Designing a minibinder against 6,7-dimethyl-8-ribityllumazine synthase

The target was 6,7-dimethyl-8-ribityllumazine synthase, an enzyme of riboflavin biosynthesis. The site combined a helical surface with an extended stretch near the C-terminus.

Target sequence: MGKINVAIVAAEFNYDVTYAMVELAKEHIKFLDANLYKVVKVPGVFDMPLAIKKVLQDEKVDCVVALGAVIEGQTEHDEIVAQHAARKIADLSLEYGKPIGLGIAGPGMSRLEAHERVSYAKRAVEAAIKMVKILREMGSNPKESEESSKDSAKAEYKTRTDYIPLSRDDFEEF

The starting binder, 70 residues with three helices: MEEIDFKDFEDNEEALKQVYKEVKKRGYPVDDLSEAAYIFYQVLKYAKKNGIELTNEELVEIVMKLMKKR

This is the structural model for those sequences.
Amino acid sequence: MGKINVAIVAAEFNYDVTYAMVELAKEHIKFLDANLYKVVKVPGVFDMPLAIKKVLQDEKVDCVVALGAVIEGQTEHDEIVAQHAARKIADLSLEYGKPIGLGIAGPGMSRLEAHERVSYAKRAVEAAIKMVKILREMGSNPKESEESSKDSAKAEYKTRTDYIPLSRDDFEEF
Amino acid sequence: MEEIDFKDFEDNEEALKQVYKEVKKRGYPVDDLSEAAYIFYQVLKYAKKNGIELTNEELVEIVMKLMKKR
């Protein structure tokens, strides 16, 4: 079986969070010895299903990693948008028979909480790749292989909960 | 960290992108991207509270200098 071709579909909205998610996903795809085939950036989480559908139509794509952040209070409909996107993404996975790892932080999170959950990008990559392997194994002789141990990368994203606030003295050096 | 007003975030998004480019250029680990964002937001909050106006270049320079101290 060849390397797994992973496509990333990421929302640009809440760039401070989603940029970090994308970089972590790229690093983890490489760590798991998969191929980063394509990166598609869309304006927001609402726009993800259409882009994902387009990506899934590419026969070279084995799975998709969907990355976004929905921070509480930015719009009146944040929760509805996130729920609709997640439902459509699940429907697309079933329609095309290809895994989609879901790495959307929120809804109902503060910006600080979303930064603490950038590691959702890693788990989305792991889930997508593991599901490709599972589906490939289900399509082959069941005796052929099965064990596998977890390809678990235990590199954790650092938590910044104890970050020291800046003060006037920090600025006086400038 | 108290929240940043959404308008202030939009007004400073280009500077944050420059901070992220610099974090990568200087070889900081990916894990430090959120720390850089926290420092960036704290600098903006401090500047606003004290009536300090910063150019994008000054903002990036201050953030990167504070990253180095940490």
């Amino acid at each position: 079986m060849g390397k797994i071709n992973v496509a990333i579909v990421a929302a640009e909205f809440n760039y401070d969070v989603t940029y970090a998610m994308v970089e972590l996903a790229k690093e983890h795809i490489k760590f798991l010895d998969a191929n980063l085939y394509k990166v598609v950036k869309v304006p927001g989480v609402f726009d993800m299903p259409l882009a994902i559908k387009k990506v899934l139509q590419d026969e070279k794509v084995d799975c998709v990693v969907a990355l976004g952040a929905v921070i509480e209070g930015q719009t009146e409909h944040d929760e509805i948008v996130a729920q609709h996107a997640a439902r459509k993404i699940a429907d697309l996975s079933l329609e095309y028979g290809k895994p989609i790892g879901l790495g959307i932080a929120g809804p109902g999170m503060s910006r600080l909480e979303a930064h603490e959950r950038v590691s959702y990008a890693k788990r989305a990559v792991e889930a997508a790749i593991k599901m490709v392997k599972i589906l490939r194994e289900m399509g082959s002789n069941p005796k052929e292989s099965e064990e596998s141990s977890k390809d678990s990368a235990k590199a954790e994203y650092k938590t910044r909960t104890d970050y020291i606030p800046l003060s006037r003295d920090d600025f006086e050096e400038f | 960290m108290e929240e940043i007003d959404f308008k202030d975030f939009e007004d400073n998004e280009e500077a944050l992108k420059q901070v992220y480019k610099e974090v990568k250029k200087r070889g900081y680990p990916v894990d430090d991207l959120s720390e850089a964002a926290y420092i960036f937001y704290q600098v903006l909050k401090y500047a606003k509270k004290n009536g300090i106006e910063l150019t994008n270049e000054e903002l990036v320079e201050i953030v990167m200098k504070l990253m180095k101290k940490r």

All structures and binding changes described here were predicted by computer, and none was measured in the lab. Each mutant was made from the running best and compared with it. Substituted positions always refer to the binder.

Mutant 1. The substitutions were F to N at position 9 and Y to F at position 38. F9, in helix 1, had rested on target D16, and Y38, in helix 2, on target Y163. The mutant ranked worse and was dropped. The model could not place it reliably, so no contacts were available to explain why.

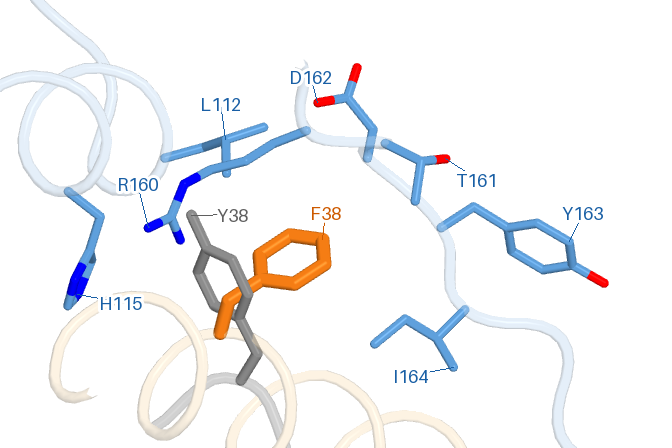
Y to F at position 38, with the old side chain gray, the new one orange and target residues, including L112, H115 and Y163, blue. Only one of the repeated predictions is pictured each time, with dashes for its possible hydrogen bonds; only those that persist from model to model count as bonds in the text.

Mutant 2. F to V at position 9 came with E to Q at position 35, in helix 2. F9 had touched target D16, and E35 had formed a salt bridge with target R160. This pair was expected to enhance affinity greatly and became the running best. V9 still met target D16, while Q35 made a backbone-to-backbone hydrogen bond with target R160 and also bonded to the backbone of T161 and D162. These bonds may have outweighed the salt bridge, though neither substitution was tested alone.

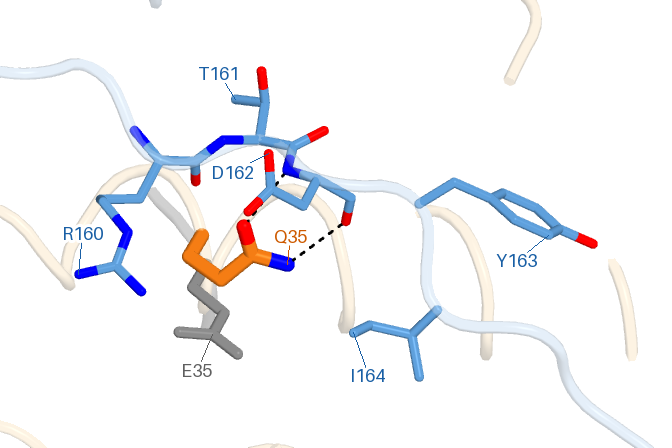
E to Q at position 35, beside target R160, T161 and D162.

Mutant 3. This combined F to D at position 6, D to E at position 31 and E to K at position 58, one in each helix. The old residues had touched target F13, Y157 and F174, respectively. It outperformed the running best in silico, and all three were carried forward. D6 met target Q74 and formed a salt bridge with R111, E31 kept target Y157, and K58 lay against target E173 and F174. Better charge matching was a plausible reason.

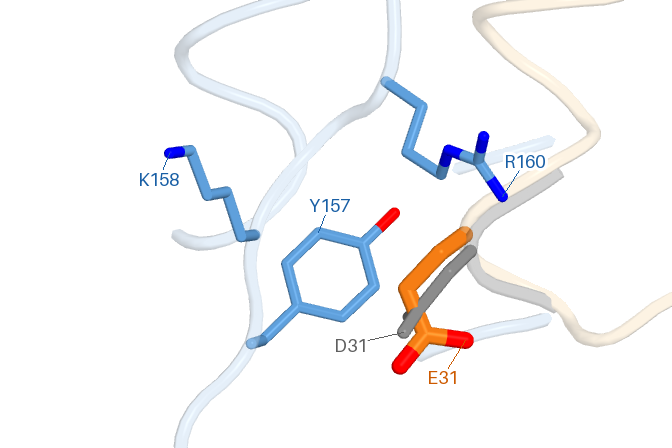
D to E at position 31, near target Y157, K158 and R160.

Mutant 4. Helix 2 received V to N at position 30 and S to Q at position 34. V30 had nestled against target E23, L24 and E27, and S34 had hydrogen-bonded to target H115. The result ranked far worse and was discarded. N30 kept only target E23, while Q34 bonded to the backbone of target H115 and touched T161. The binder also lost its backbone pairing with target R160, suggesting that added polarity or bulk had unsettled the helix.

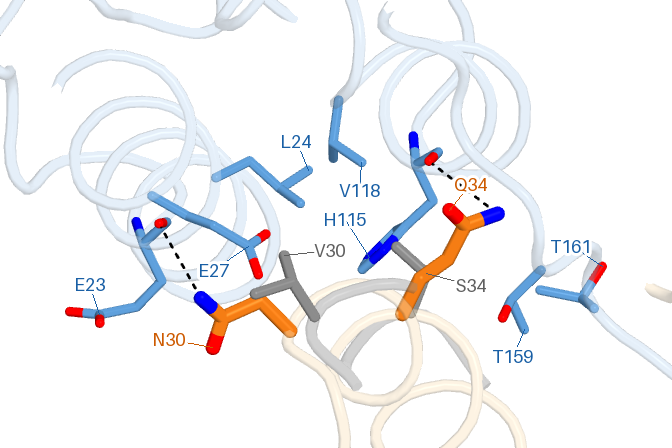
V to N at position 30 and S to Q at position 34, with target E23, L24, E27, H115 and T161.

Mutant 5. E to I at position 61 accompanied R to Q at position 70. E61, in helix 3, had lacked a stable partner. The terminal R70 had paired with target D162 and touched I164, but sat near the similarly charged R160. The mutant ranked about the same and was not adopted. I61 remained unengaged, and Q70 hydrogen-bonded to target R160. Relief of repulsion perhaps offset the lost salt bridge.

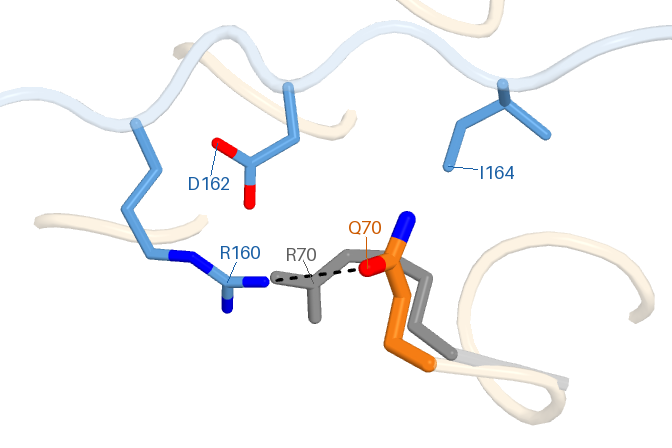
R to Q at position 70, with target R160, D162 and I164.

Mutant 6. The substitutions were L to W at position 33, Y to F at position 46 and I to V at position 52. In helix 2, L33 had contacted target Y19, A20 and E23, while Y46 had touched target L166, S167 and F171 and bonded to the R168 backbone. Loop residue I52 had met target R168, F171 and F174. By the model, this mutant was far less likely to bind, and it was set aside. W33 kept leucine's partners, but F46 and V52 lost steady contact. Removing a hydroxyl and shortening a side chain may have loosened the hold on the target's tail.

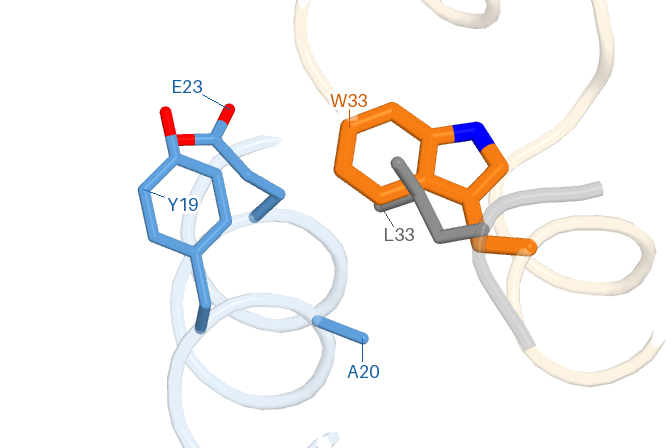
L to W at position 33, beside target Y19, A20 and E23.

Mutant 7. Y to D at position 20 was paired with E to Y at position 31. Y20, in helix 1, had covered target Y15, D16 and Y19 and bonded to the D16 backbone, and E31 had touched target Y157. The pair underperformed heavily in silico and was rejected. Y31 retained its partner, while D20 bonded to target Y15 and touched Y19 but lost D16. A small acid was probably a poor replacement for a broad ring near another acid.

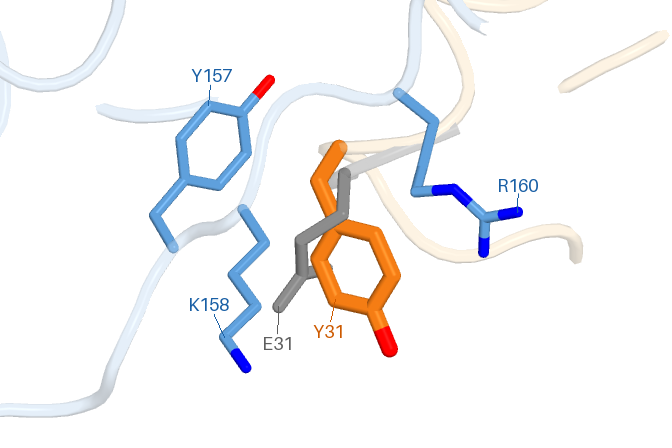
E to Y at position 31, near target Y157, K158 and R160.

Mutant 8. E to L at position 3 came with V to W at position 43. E3, in the opening loop, had hydrogen-bonded to target S110 and touched L112, and V43, in helix 2, had met target F171. These were expected to reduce affinity and were not kept. L3 disengaged, W43 reached target F171, F174 and the D170 backbone, and the binder shifted, losing contacts with target Y157 and R160. Tryptophan's bulk may have caused the shift.

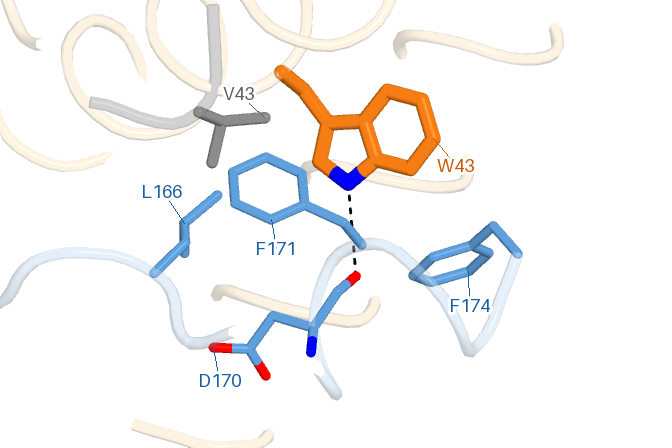
V to W at position 43, among target L166, D170, F171 and F174.

Mutant 9. E to L at position 13 joined Y to I at position 38. E13, in helix 1, had touched target Y15, and Y38 by now lay against target L112, T161 and D162. The mutant ranked better and became the running best. L13 stayed on target Y15, and I38 fitted against target L112, H115 and T161. Either nonpolar side chain may have suited its neighbors better, but their contributions could not be separated.

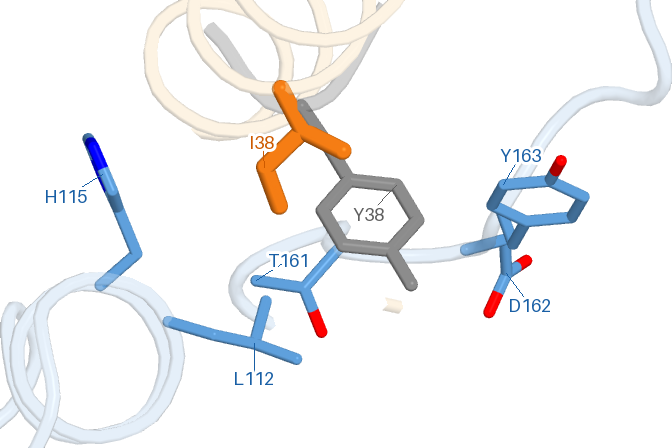
Y to I at position 38, with target L112, H115, T161 and D162.

Mutant 10. Helix 2 took Q to K at position 35 and Y to E at position 41. Q35 had bonded to the target backbone at R160 and D162, and Y41 had hydrogen-bonded to target D16 and H115 while leaning on R111. A large reduction in affinity was predicted, so the running best stood. K35 found no lasting partner, and E41 kept target H115 but brought negative charge close to D16. Repulsion and lost backbone bonds were both likely costs.

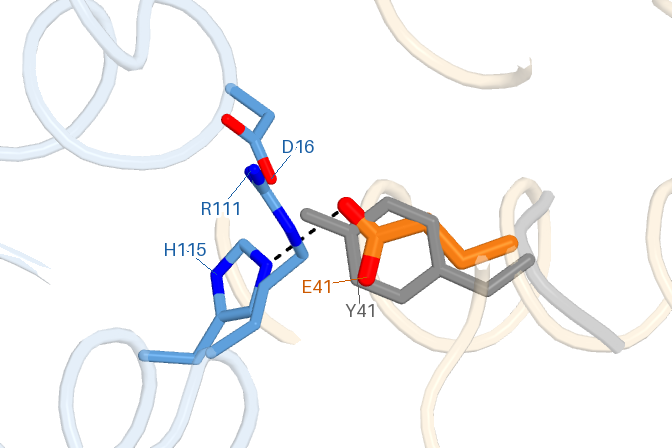
Y to E at position 41, beside target D16, R111 and H115.

Mutant 11. The substitutions were K to V at position 24 and E to D at position 31. K24, in helix 1, had touched target Y19 and formed a salt bridge with E23, and E31 had met target Y157 and K158. The mutant underperformed in silico and was dropped. V24 lost contact, while D31 paired with target K122 but approached the acidic E27. The new salt bridge apparently did not make up for the losses.

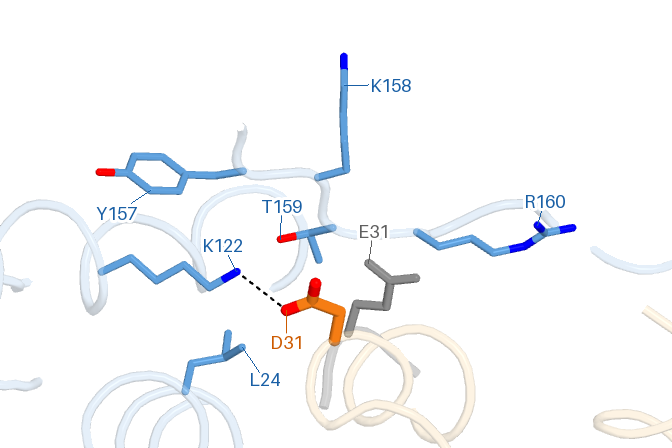
E to D at position 31, with target K122, Y157 and K158.

Mutant 12. E to D at position 31 recurred, now with L to F at position 33. E31 had contacted target Y157 and K158, and L33 target Y19, A20 and E23. This combination ranked far worse and was discarded. D31 only grazed target L24, F33 lost target Y19, and the backbone pairing with target R160 disappeared. A large ring at position 33 may have fitted poorly, although it was never tested alone.

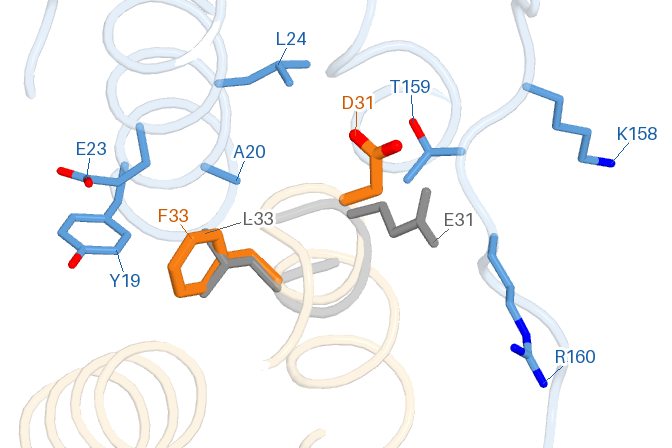
E to D at position 31 and L to F at position 33, near target Y19, A20, E23 and L24.

Mutant 13. This combined E to L at position 31, D to W at position 32 and R to D at position 70. E31 had touched target Y157 and K158, D32 had lacked a steady partner, and R70 had sat near target R160. The model judged the mutant less likely to bind, and it was not retained. L31 merely brushed target L24, and neither W32 nor D70 engaged. Lost bonds to the target backbone at R160 and I164 may have outweighed any relief of repulsion.

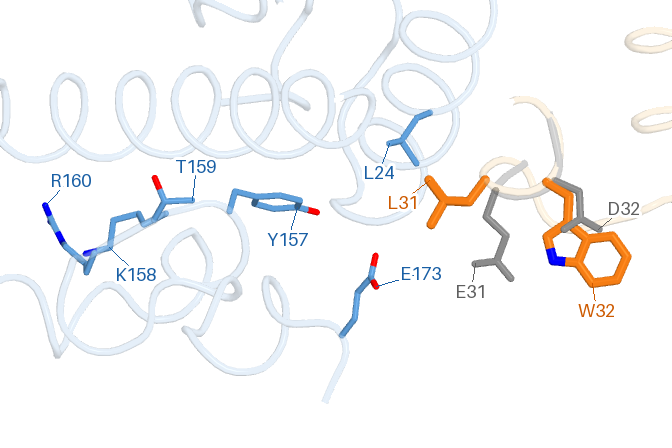
E to L at position 31 and D to W at position 32, with target L24, Y157, K158 and R160.

Mutant 14. L to N at position 13 accompanied E to D at position 61. L13 had rested on target Y15, whereas E61 had only skimmed target E173. The pair ranked worse, leaving the running best unchanged. Neither new residue held a contact, and the loss of leucine against the tyrosine ring seemed the likelier cause.

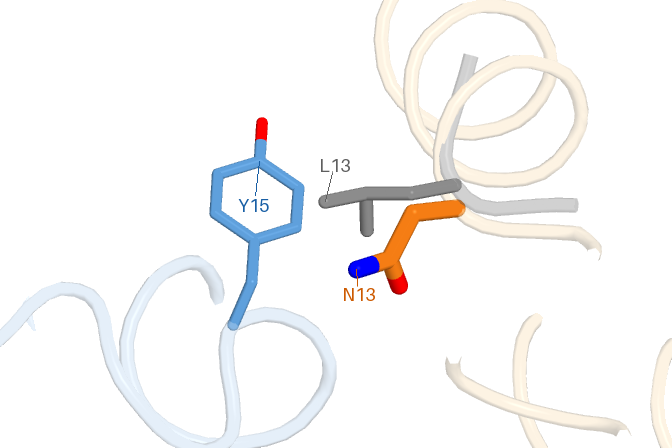
L to N at position 13, beside target Y15.

Mutant 15. The binder's ends received M to V at position 1 and R to Y at position 70. M1 had touched target Y163, and R70 had lain near target R160. The substitutions were expected to reduce affinity sharply and were rejected. V1 disengaged, Y70 met target I164, and helix 2 lost contacts with target K158 and Y19 and a hydrogen bond to H115. The local changes did not readily explain so large an effect.

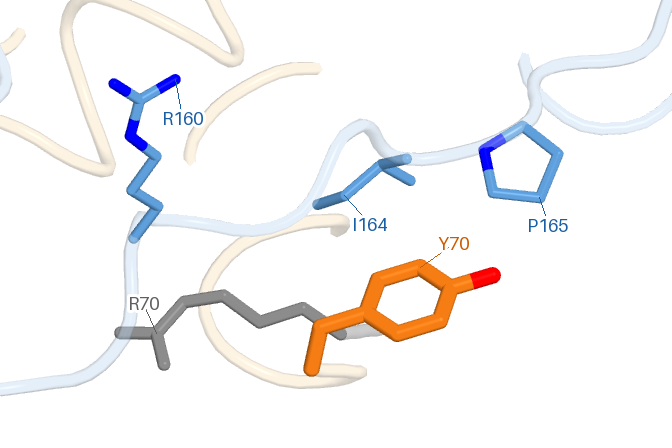
R to Y at position 70, with target R160, I164 and P165.

The best design overall was mutant 9, which ranked far better than the start and had a confidently predicted interface. It carried D6, V9, L13, E31, Q35, I38 and K58, accumulated from mutants 2, 3 and 9.

Final sequence: MEEIDDKDVEDNLEALKQVYKEVKKRGYPVEDLSQAAIIFYQVLKYAKKNGIELTNEKLVEIVMKLMKKR

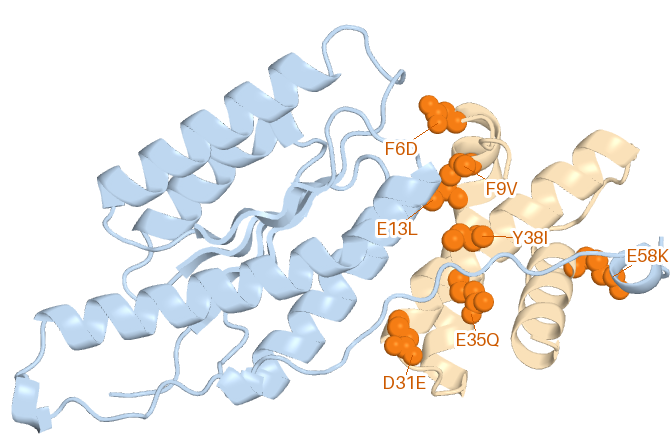
The final complex, with the target pale blue, the binder pale orange and side chains that differ from the start as orange spheres.

Because substitutions always came in groups, the preferences of single positions remained inferences. Against the target's helices, the predictions favored nonpolar L13 on target Y15, aromatic Y20 over target D16 and Y19, and aliphatic V30 and L33 around target E23. They also favored small, polar S34 and branched I38 at target H115, with Y41 hydrogen-bonding to target D16 and H115. Opposite charges completed this face, D6 pairing with target R111 and K24 with target E23.

Along the target's C-terminal stretch, the predictions favored E31 beside target Y157 and K158, neutral Q35 bonded to the target backbone, V43, Y46 and I52 gathered around target F171, and K58 near the acidic tip. They disfavored designs with acids at positions 20 or 41, large rings at 33 or 43, or asparagine at 13 or 30. Every mutant seen to lose the backbone pairing between binder position 35 and target R160 ranked worse, making that a modelled contact worth preserving.